Tuning a minibinder against a phosphoglucomutase

This site posed a problem of mixed chemistry: a binder had to cover hydrophobic helix surfaces while also satisfying charged side chains and exposed backbone on nearby strands and loops. The target was phosphoglucomutase, possibly a single domain of it, from an unclassified Candidatus Aminicenantes. All structures and binding effects were computed, and none was measured.

Target sequence: MAVKGWRGGIARSVATTHLIDRIARAYDLPVYRTKVGFKFLADLWLQNKIVFGGEETASLAVARHLPEKDGIMAGLLTAEMVAASGRRLSDLIVGLFRKYGERIGLQKNIPSNPERTRNLRRLIKVPPSRLAGRPVENIETIEGIKFDFKGDDWVLLRTSGTEPLIRCYAEAGTKRDLRALVKAALEKLG

The 91-residue starting binder: SEQEAANRRAFDLAGRIQEALEDGNAKGAREWADRLFELVKSGKVSPEVIAIIMFGFFLAAIQNRPTDDDDDEQRSRYEITMDFLERVAAQ

A model of the two together, with the target as the first chain:
């Protein structure tokens, strides 16, 4: 849980690893999705400042308000706050992969141009039901277009707000599947 | 308040780091990370804002964890992110 005030659930952006979704399911926690950017977390936190305004430090307050079975979030926050070495953080990541399955991510930028921008808008309006030979399980248009697949695989296309780029984000369980998703998504843009 | 201002600045700096990493601007990302670290080190940022920011960058590290492939940009994003997390955690 990155933002207090969401009913004990976990907040993530649309470009964030679905390892979080696997963890959330294991603990019966809802996942709240946001646009990309720390500003959206800031807004949610500021709007819920009173919820954090109890006694003690907010990290202890967040940890105490989580149910015992939901302690994975408190454990992650504690490890990040008190961990003294990056070796331990990398071991934590490996441990999470061992427990919840490995997720392999990729971000690739391509130059934007009017044709690719138009094709992205068309894709958002009339999304395909299949991509990379796989059925699309869910489509999100919170920011750009995101295709979800069975097994928590996904690919996201969005424009850059600052550069003439289209950004492709993807995550899968193998490099082969990851590359297939990225290739198929980018081919839709031309 | 002074803490509220520091918290808002911490979120702004975190956003600048993220944007620089997404743009492939490793130098800018390191500069923004240094500034955020100094702000955290000053003690003015509340612990809960630090925790939220660290959690966000921890998720980013997971997303950018290098594979066996030679993707220097992804490796750079991972390394910058992990370095920042390690520095803040040592405080």
């Amino acid at each position: 849980m990155a933002v207090k005030g969401w009913r004990g659930g976990i907040a993530r952006s649309v470009a964030t690893t679905h390892l979080i979704d696997r963890i959330a399911r294991a603990y019966d926690l809802p996942v709240y999705r946001t646009k990309v950017g720390f500003k959206f977390l800031a807004d949610l936190w500021l709007q819920n400042k009173i919820v954090f305004g109890g006694e003690e430090t907010a990290s202890l307050a967040v940890a105490r308000h989580l149910p015992e079975k939901d302690g994975i979030m408190a454990g992650l926050l504690t490890a990040e706050m008190v961990a003294a070495s990056g070796r331990r953080l990398s071991d934590l990541i490996v441990g999470l992969f061992r427990k919840y399955g490995e997720r392999i991510g990729l971000q690739k930028n391509i130059p934007s141009n009017p044709e690719r921008t138009r094709n992205l808008r068309r894709l958002i309006k009339v999304p395909p039901s299949r991509l990379a030979g796989r059925p699309v399980e869910n489509i999100e248009t919170i920011e750009g277009i995101k295709f979800d697949f069975k097994g928590d695989d996904w690919v996201l296309l969005r424009t850059s707000g600052t550069e003439p780029l289209i950004r492709c984000y993807a995550e899968a369980g193998t490099k082969r599947d990851l590359r297939a998703l990225v290739k198929a998504a980018l081919e839709k843009l031309g | 308040s002074e803490q509220e201002a520091a918290n808002r600045r911490a979120f702004d700096l975190a956003g600048r780091i993220q944007e620089a990493l997404e743009d492939g601007n490793a130098k800018g990302a390191r500069e923004w990370a240094d500034r955020l670290f100094e702000l955290v080190k000053s003690g003015k940022v509340s612990p809960e804002v630090i925790a939220i920011i660290m959690f966000g960058f921890f998720l980013a590290a997971i997303q950018n964890r290098p594979t066996d492939d030679d993707d220097d940009e992804q490796r750079s994003r991972y390394e910058i992110t992990m370095d920042f997390l390690e520095r803040v955690a040592a405080q």

Each mutant was made from the template, the best binder up to that point, and compared with it. Mutations came in pairs, so their separate contributions could only be inferred.

Glutamate 48 to aspartate, with aspartate 71 to asparagine, made no appreciable difference to predicted binding. The shorter acid in binder helix 3 still lay against target Trp45, and the loop residue Asn71 only grazed target Leu106. The template was kept.

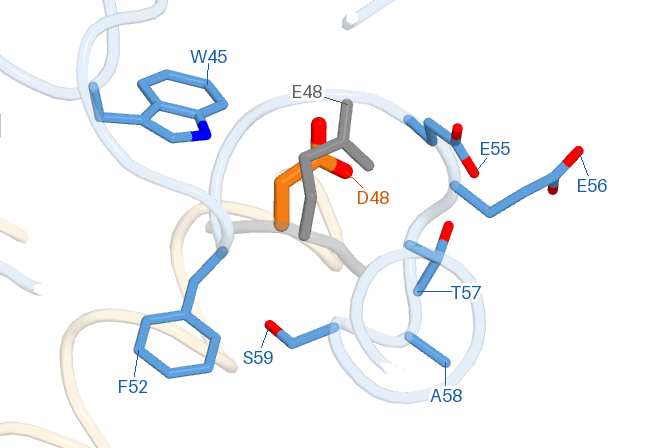
Glutamate 48 to aspartate near target Trp45 and Phe52, with the old side chain gray, the new one orange and target residues blue. Dashes in these pictures mark polar contacts in a single prediction; the text counts only contacts that most of the models share.

Computationally, the mutant carrying phenylalanine 58 to valine and glutamine 74 to serine bound far less favorably than the template. Phe58 had rested on target Leu92, Ile93 and Leu96, which valine did not reach. In binder helix 4, serine lost the hydrogen bond from Gln74 to the target's Gly105 backbone. The binder shifted, and either shortening could have been responsible.

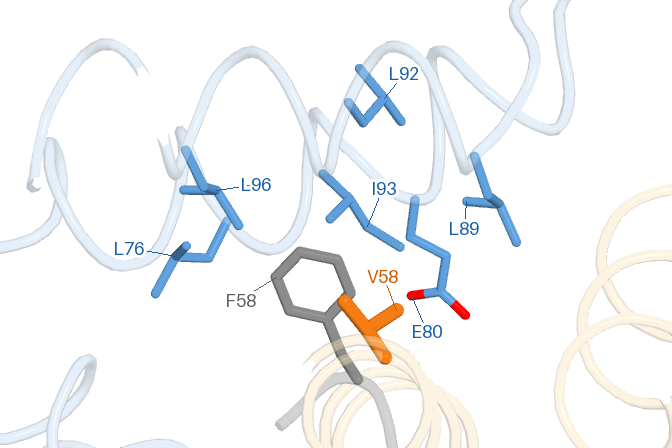
Phenylalanine 58 to valine beside target Leu92, Ile93 and Leu96.

Glutamine 74 to glutamate and leucine 85 to tyrosine were flagged for a large predicted affinity loss. Tyr85 kept the contact with target Leu89, but Glu74, lacking an amide donor, lost the Gly105 bond. Binder Phe57 also left target Phe38, and binder Gln63 lost its bond to the target's Thr17 backbone.

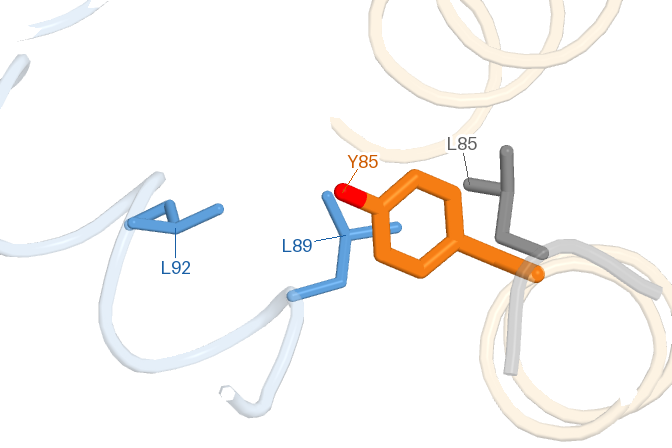
Leucine 85 to tyrosine beside target Leu89 and Leu92.

The mutant with isoleucine 52 to threonine and arginine 65 to methionine showed little change in modelled affinity. Binder residue 52 moved from target Trp45 to target Phe52. In the binder's loop, Met65 gave up a salt bridge to target Glu102 but added target Ile93 to its Phe97 contact, perhaps an even trade. The template stood.

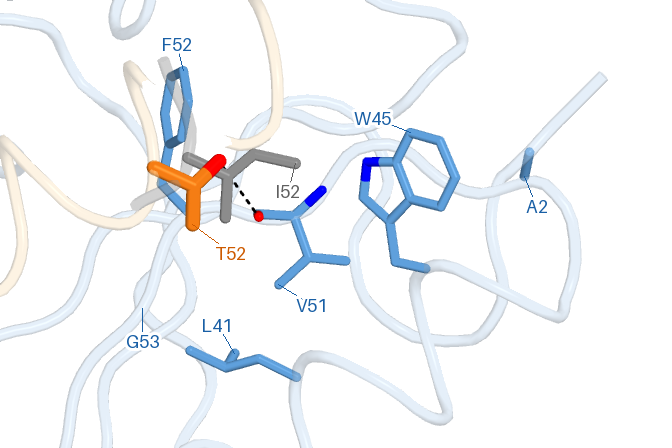
Isoleucine 52 to threonine near target Trp45 and Phe52.

Threonine 67 to serine, with tyrosine 78 to tryptophan, made the binder a worse predicted partner. Ser67 still touched target Lys175, and the larger ring at 78 settled on target Ser90 and Ile93. Binder Asp69 lost its salt bridge to Lys175, though that alone did not clearly explain the decline.

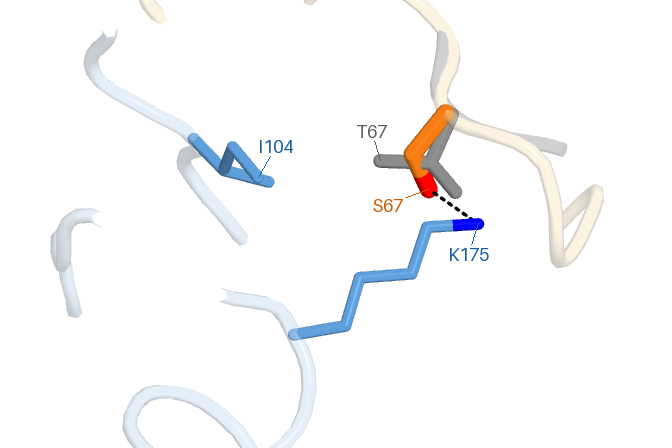
Threonine 67 to serine beside target Ile104 and Lys175.

In the calculations, phenylalanine 55 to glutamine with methionine 82 to phenylalanine bound comparably to the template. Gln55 largely gave up the ring's contacts with target Ile20, Met73 and Leu77, and Phe82 retained target Leu89 but not Ser90 or Ile93. New contacts from binder Asp23 to target Ser160 and Glu163 may have compensated. Neither mutation was kept.

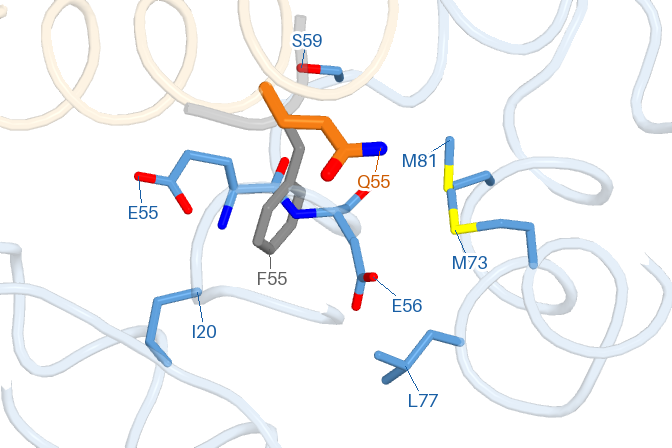
Phenylalanine 55 to glutamine near target Ile20, Met73 and Leu77.

Aspartate 23 to asparagine and proline 47 to glutamate were flagged for a predicted affinity gain. Asp23, in binder helix 1, had paired with target Arg167 while sitting close to the like-charged target Glu163. The neutral amide hydrogen-bonded to Arg167 and presumably relieved that repulsion. Residue 47 made no lasting target contact in either form. Both mutations entered the template.

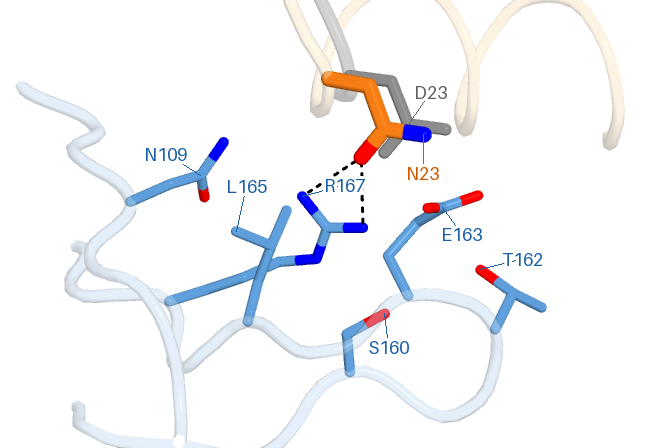
Aspartate 23 to asparagine near target Glu163 and Arg167.

Modelled against the target, glutamate 19 to lysine with alanine 51 to valine lost affinity. Lys19 kept a hydrogen bond to target Thr162 and removed another acid near Glu163. Val51 reached target Thr78, while binder Phe55 came off target Leu77, so added bulk at 51 may have disturbed the fit of helix 3.

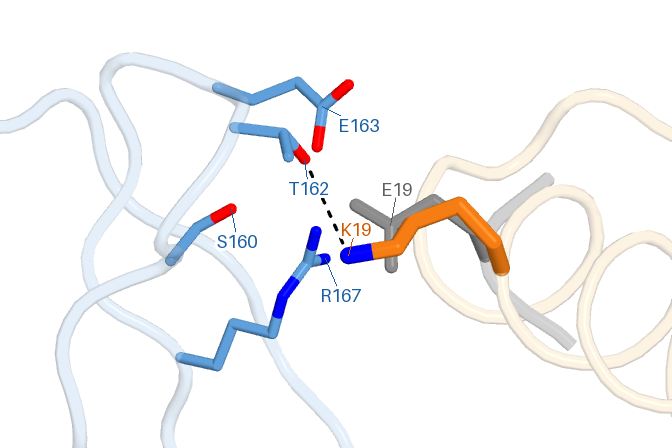
Glutamate 19 to lysine near target Thr162 and Glu163.

Alanine 51 to glycine, with arginine 65 to tyrosine, improved predicted binding. Tyr65 exchanged the Glu102 salt bridge for contact with target Ile93 and Val94 as well as Phe97, a hydrophobic surface that a ring plausibly covered more fully than methionine had. Gly51 had no persistent contact but may have left useful room. Binder Asp69 and Asp70 gained salt bridges to target Arg179 and Lys175, respectively, while binder Asp68 lost one to Lys175. This mutant became the template.

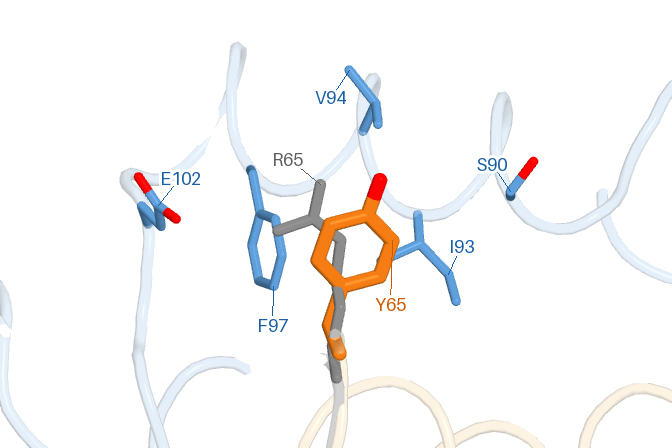
Arginine 65 to tyrosine beside target Ile93, Val94, Phe97 and Glu102.

Computationally, arginine 77 to histidine with leucine 85 to asparagine bound about as well as the template, which was retained. Arg77 had only brushed target Gln107, so little was lost, and Asn85 still met target Leu89. Position 85 apparently did not require a hydrophobic side chain.

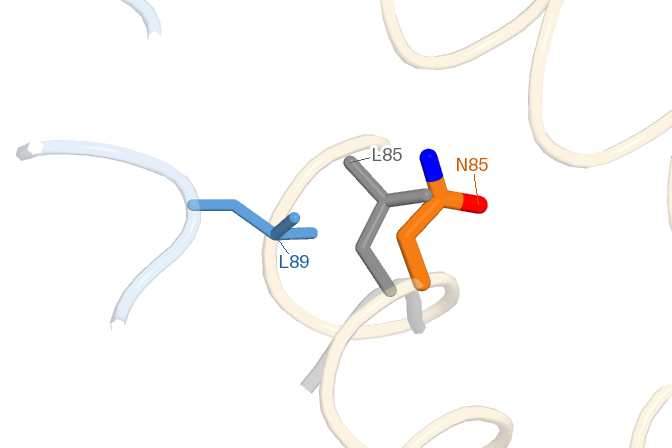
Leucine 85 to asparagine beside target Leu89.

Glutamate 19 to valine and leucine 59 to glutamine were marked as a predicted gain in affinity. Leu59 had lain on target Thr16 and Ile20. Glutamine kept Ile20, reached target Arg12 and hydrogen-bonded to the target's Ala11 backbone, suggesting that an amide suited this partly polar spot. Val19 only skimmed target Thr162. It removed an acid near Glu163, but so had Lys19 in a mutant that fared worse. Both mutations were carried forward.

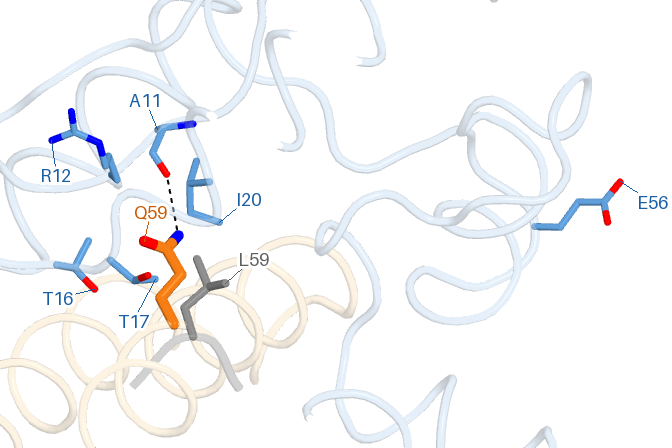
Leucine 59 to glutamine near target Ala11, Arg12, Thr16 and Ile20.

The mutant with phenylalanine 55 to histidine and leucine 85 to isoleucine suffered a large loss in computed affinity. Phe55 had by then settled against target Ile10, Ile20 and Gly75, whereas histidine made only glancing contacts. Ile85 stayed on target Leu89. Lost ring packing was a plausible cause, but glutamine had been tolerated at 55 in an earlier template, so any need for phenylalanine seemed to depend on context.

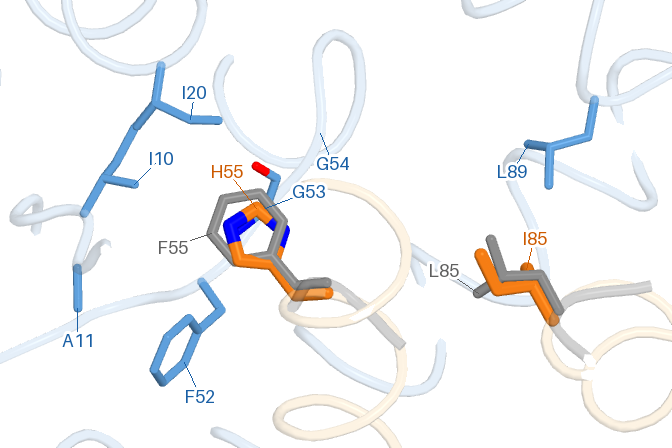
Phenylalanine 55 to histidine and leucine 85 to isoleucine, with target Ile10, Ile20 and Leu89.

Isoleucine 52 to glutamine, with glutamine 63 to arginine, weakened predicted binding. Gln52 held target Trp45 but lost target Phe52. Arg63 stayed on target Thr16, its backbone partner switching from target Thr17 to Ala15. Binder Glu22 also lost packing against target Arg167 and Tyr169, and binder Asp70 its salt bridge, so the cost may have been spread across the interface.

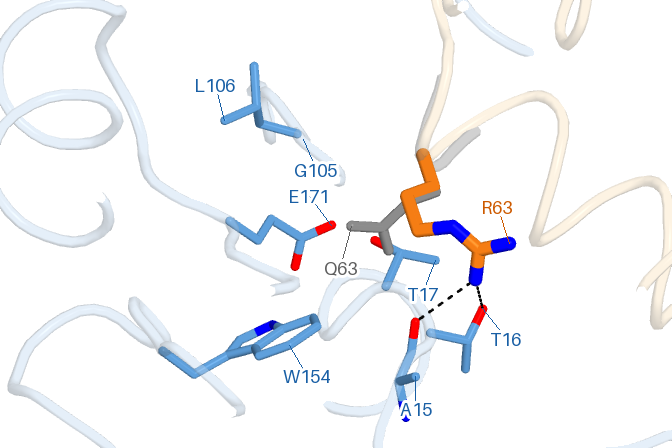
Glutamine 63 to arginine near target Ala15, Thr16 and Thr17.

In the model, threonine 67 to tryptophan with glutamine 74 to asparagine bound comparably to the template and was not adopted. Trp67 traded target Lys175 for Phe97 and Glu102 while keeping Ile104. Asn74 preserved the Gly105 backbone bond that serine and glutamate had lost, consistent with a preference for an amide there.

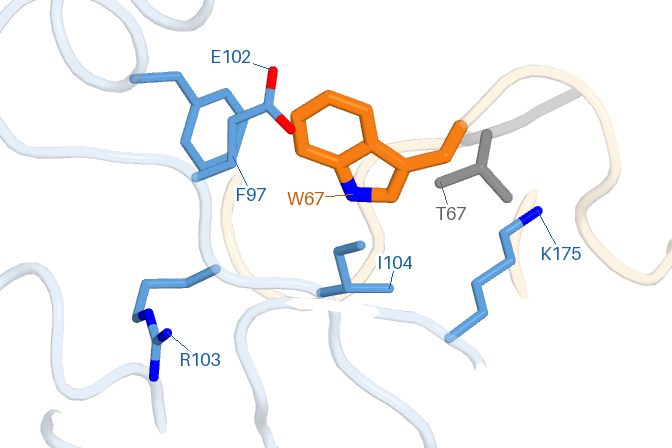
Threonine 67 to tryptophan near target Phe97, Glu102, Ile104 and Lys175.

Glutamate 47 to arginine and glutamate 48 to aspartate were flagged as probably neutral for predicted affinity. Arg47 formed a salt bridge with target Glu80, while Asp48 remained on target Trp45 but lost the hydrogen bond to it. These changes may have cancelled, and the template was kept.

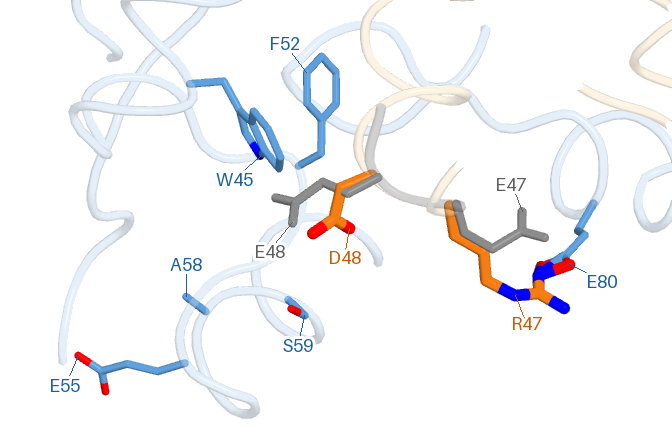
Glutamate 47 to arginine and glutamate 48 to aspartate near target Trp45 and Glu80.

The best design overall carried Val19, Asn23, Glu47, Gly51, Gln59 and Tyr65. It was predicted to bind far better than the starting binder, with a confidently modelled interface.

Its sequence: SEQEAANRRAFDLAGRIQVALENGNAKGAREWADRLFELVKSGKVSEEVIGIIMFGFFQAAIQNYPTDDDDDEQRSRYEITMDFLERVAAQ

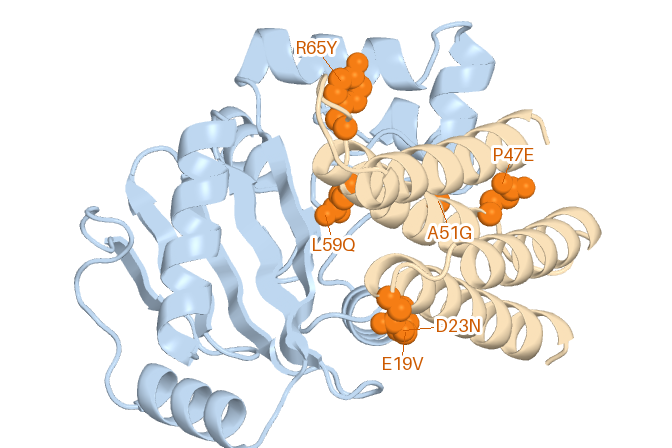
The final complex, with the target pale blue, the binder pale orange and side chains that differ from the start as orange spheres.

The predictions favored a binder with broad hydrophobic coverage: Phe11 and Phe57 on target Phe38, Val49 and Ile52 on target Trp45, Phe55 on target Ile10 and Ile20, and Phe58, Ile62 and Tyr65 along the target helix bearing Ile93, Leu96 and Phe97. They favored amides at binder positions 59, 63 and 74 for the target backbone at Ala11, Thr17 and Gly105. Binder Glu22, never varied, paired with target Arg158 and Arg167, and the loop aspartates with target Lys175, while neutral residues at binder 19 and 23 appeared to suit the neighborhood of target Glu163.

With the caution that no mutation was tested alone, the predictions argued against shrinking binder residue 58, losing the amide at 74, enlarging 51, or placing histidine at 55 or arginine at 63. Extra salt bridges or added bulk did not by themselves ensure better predicted binding.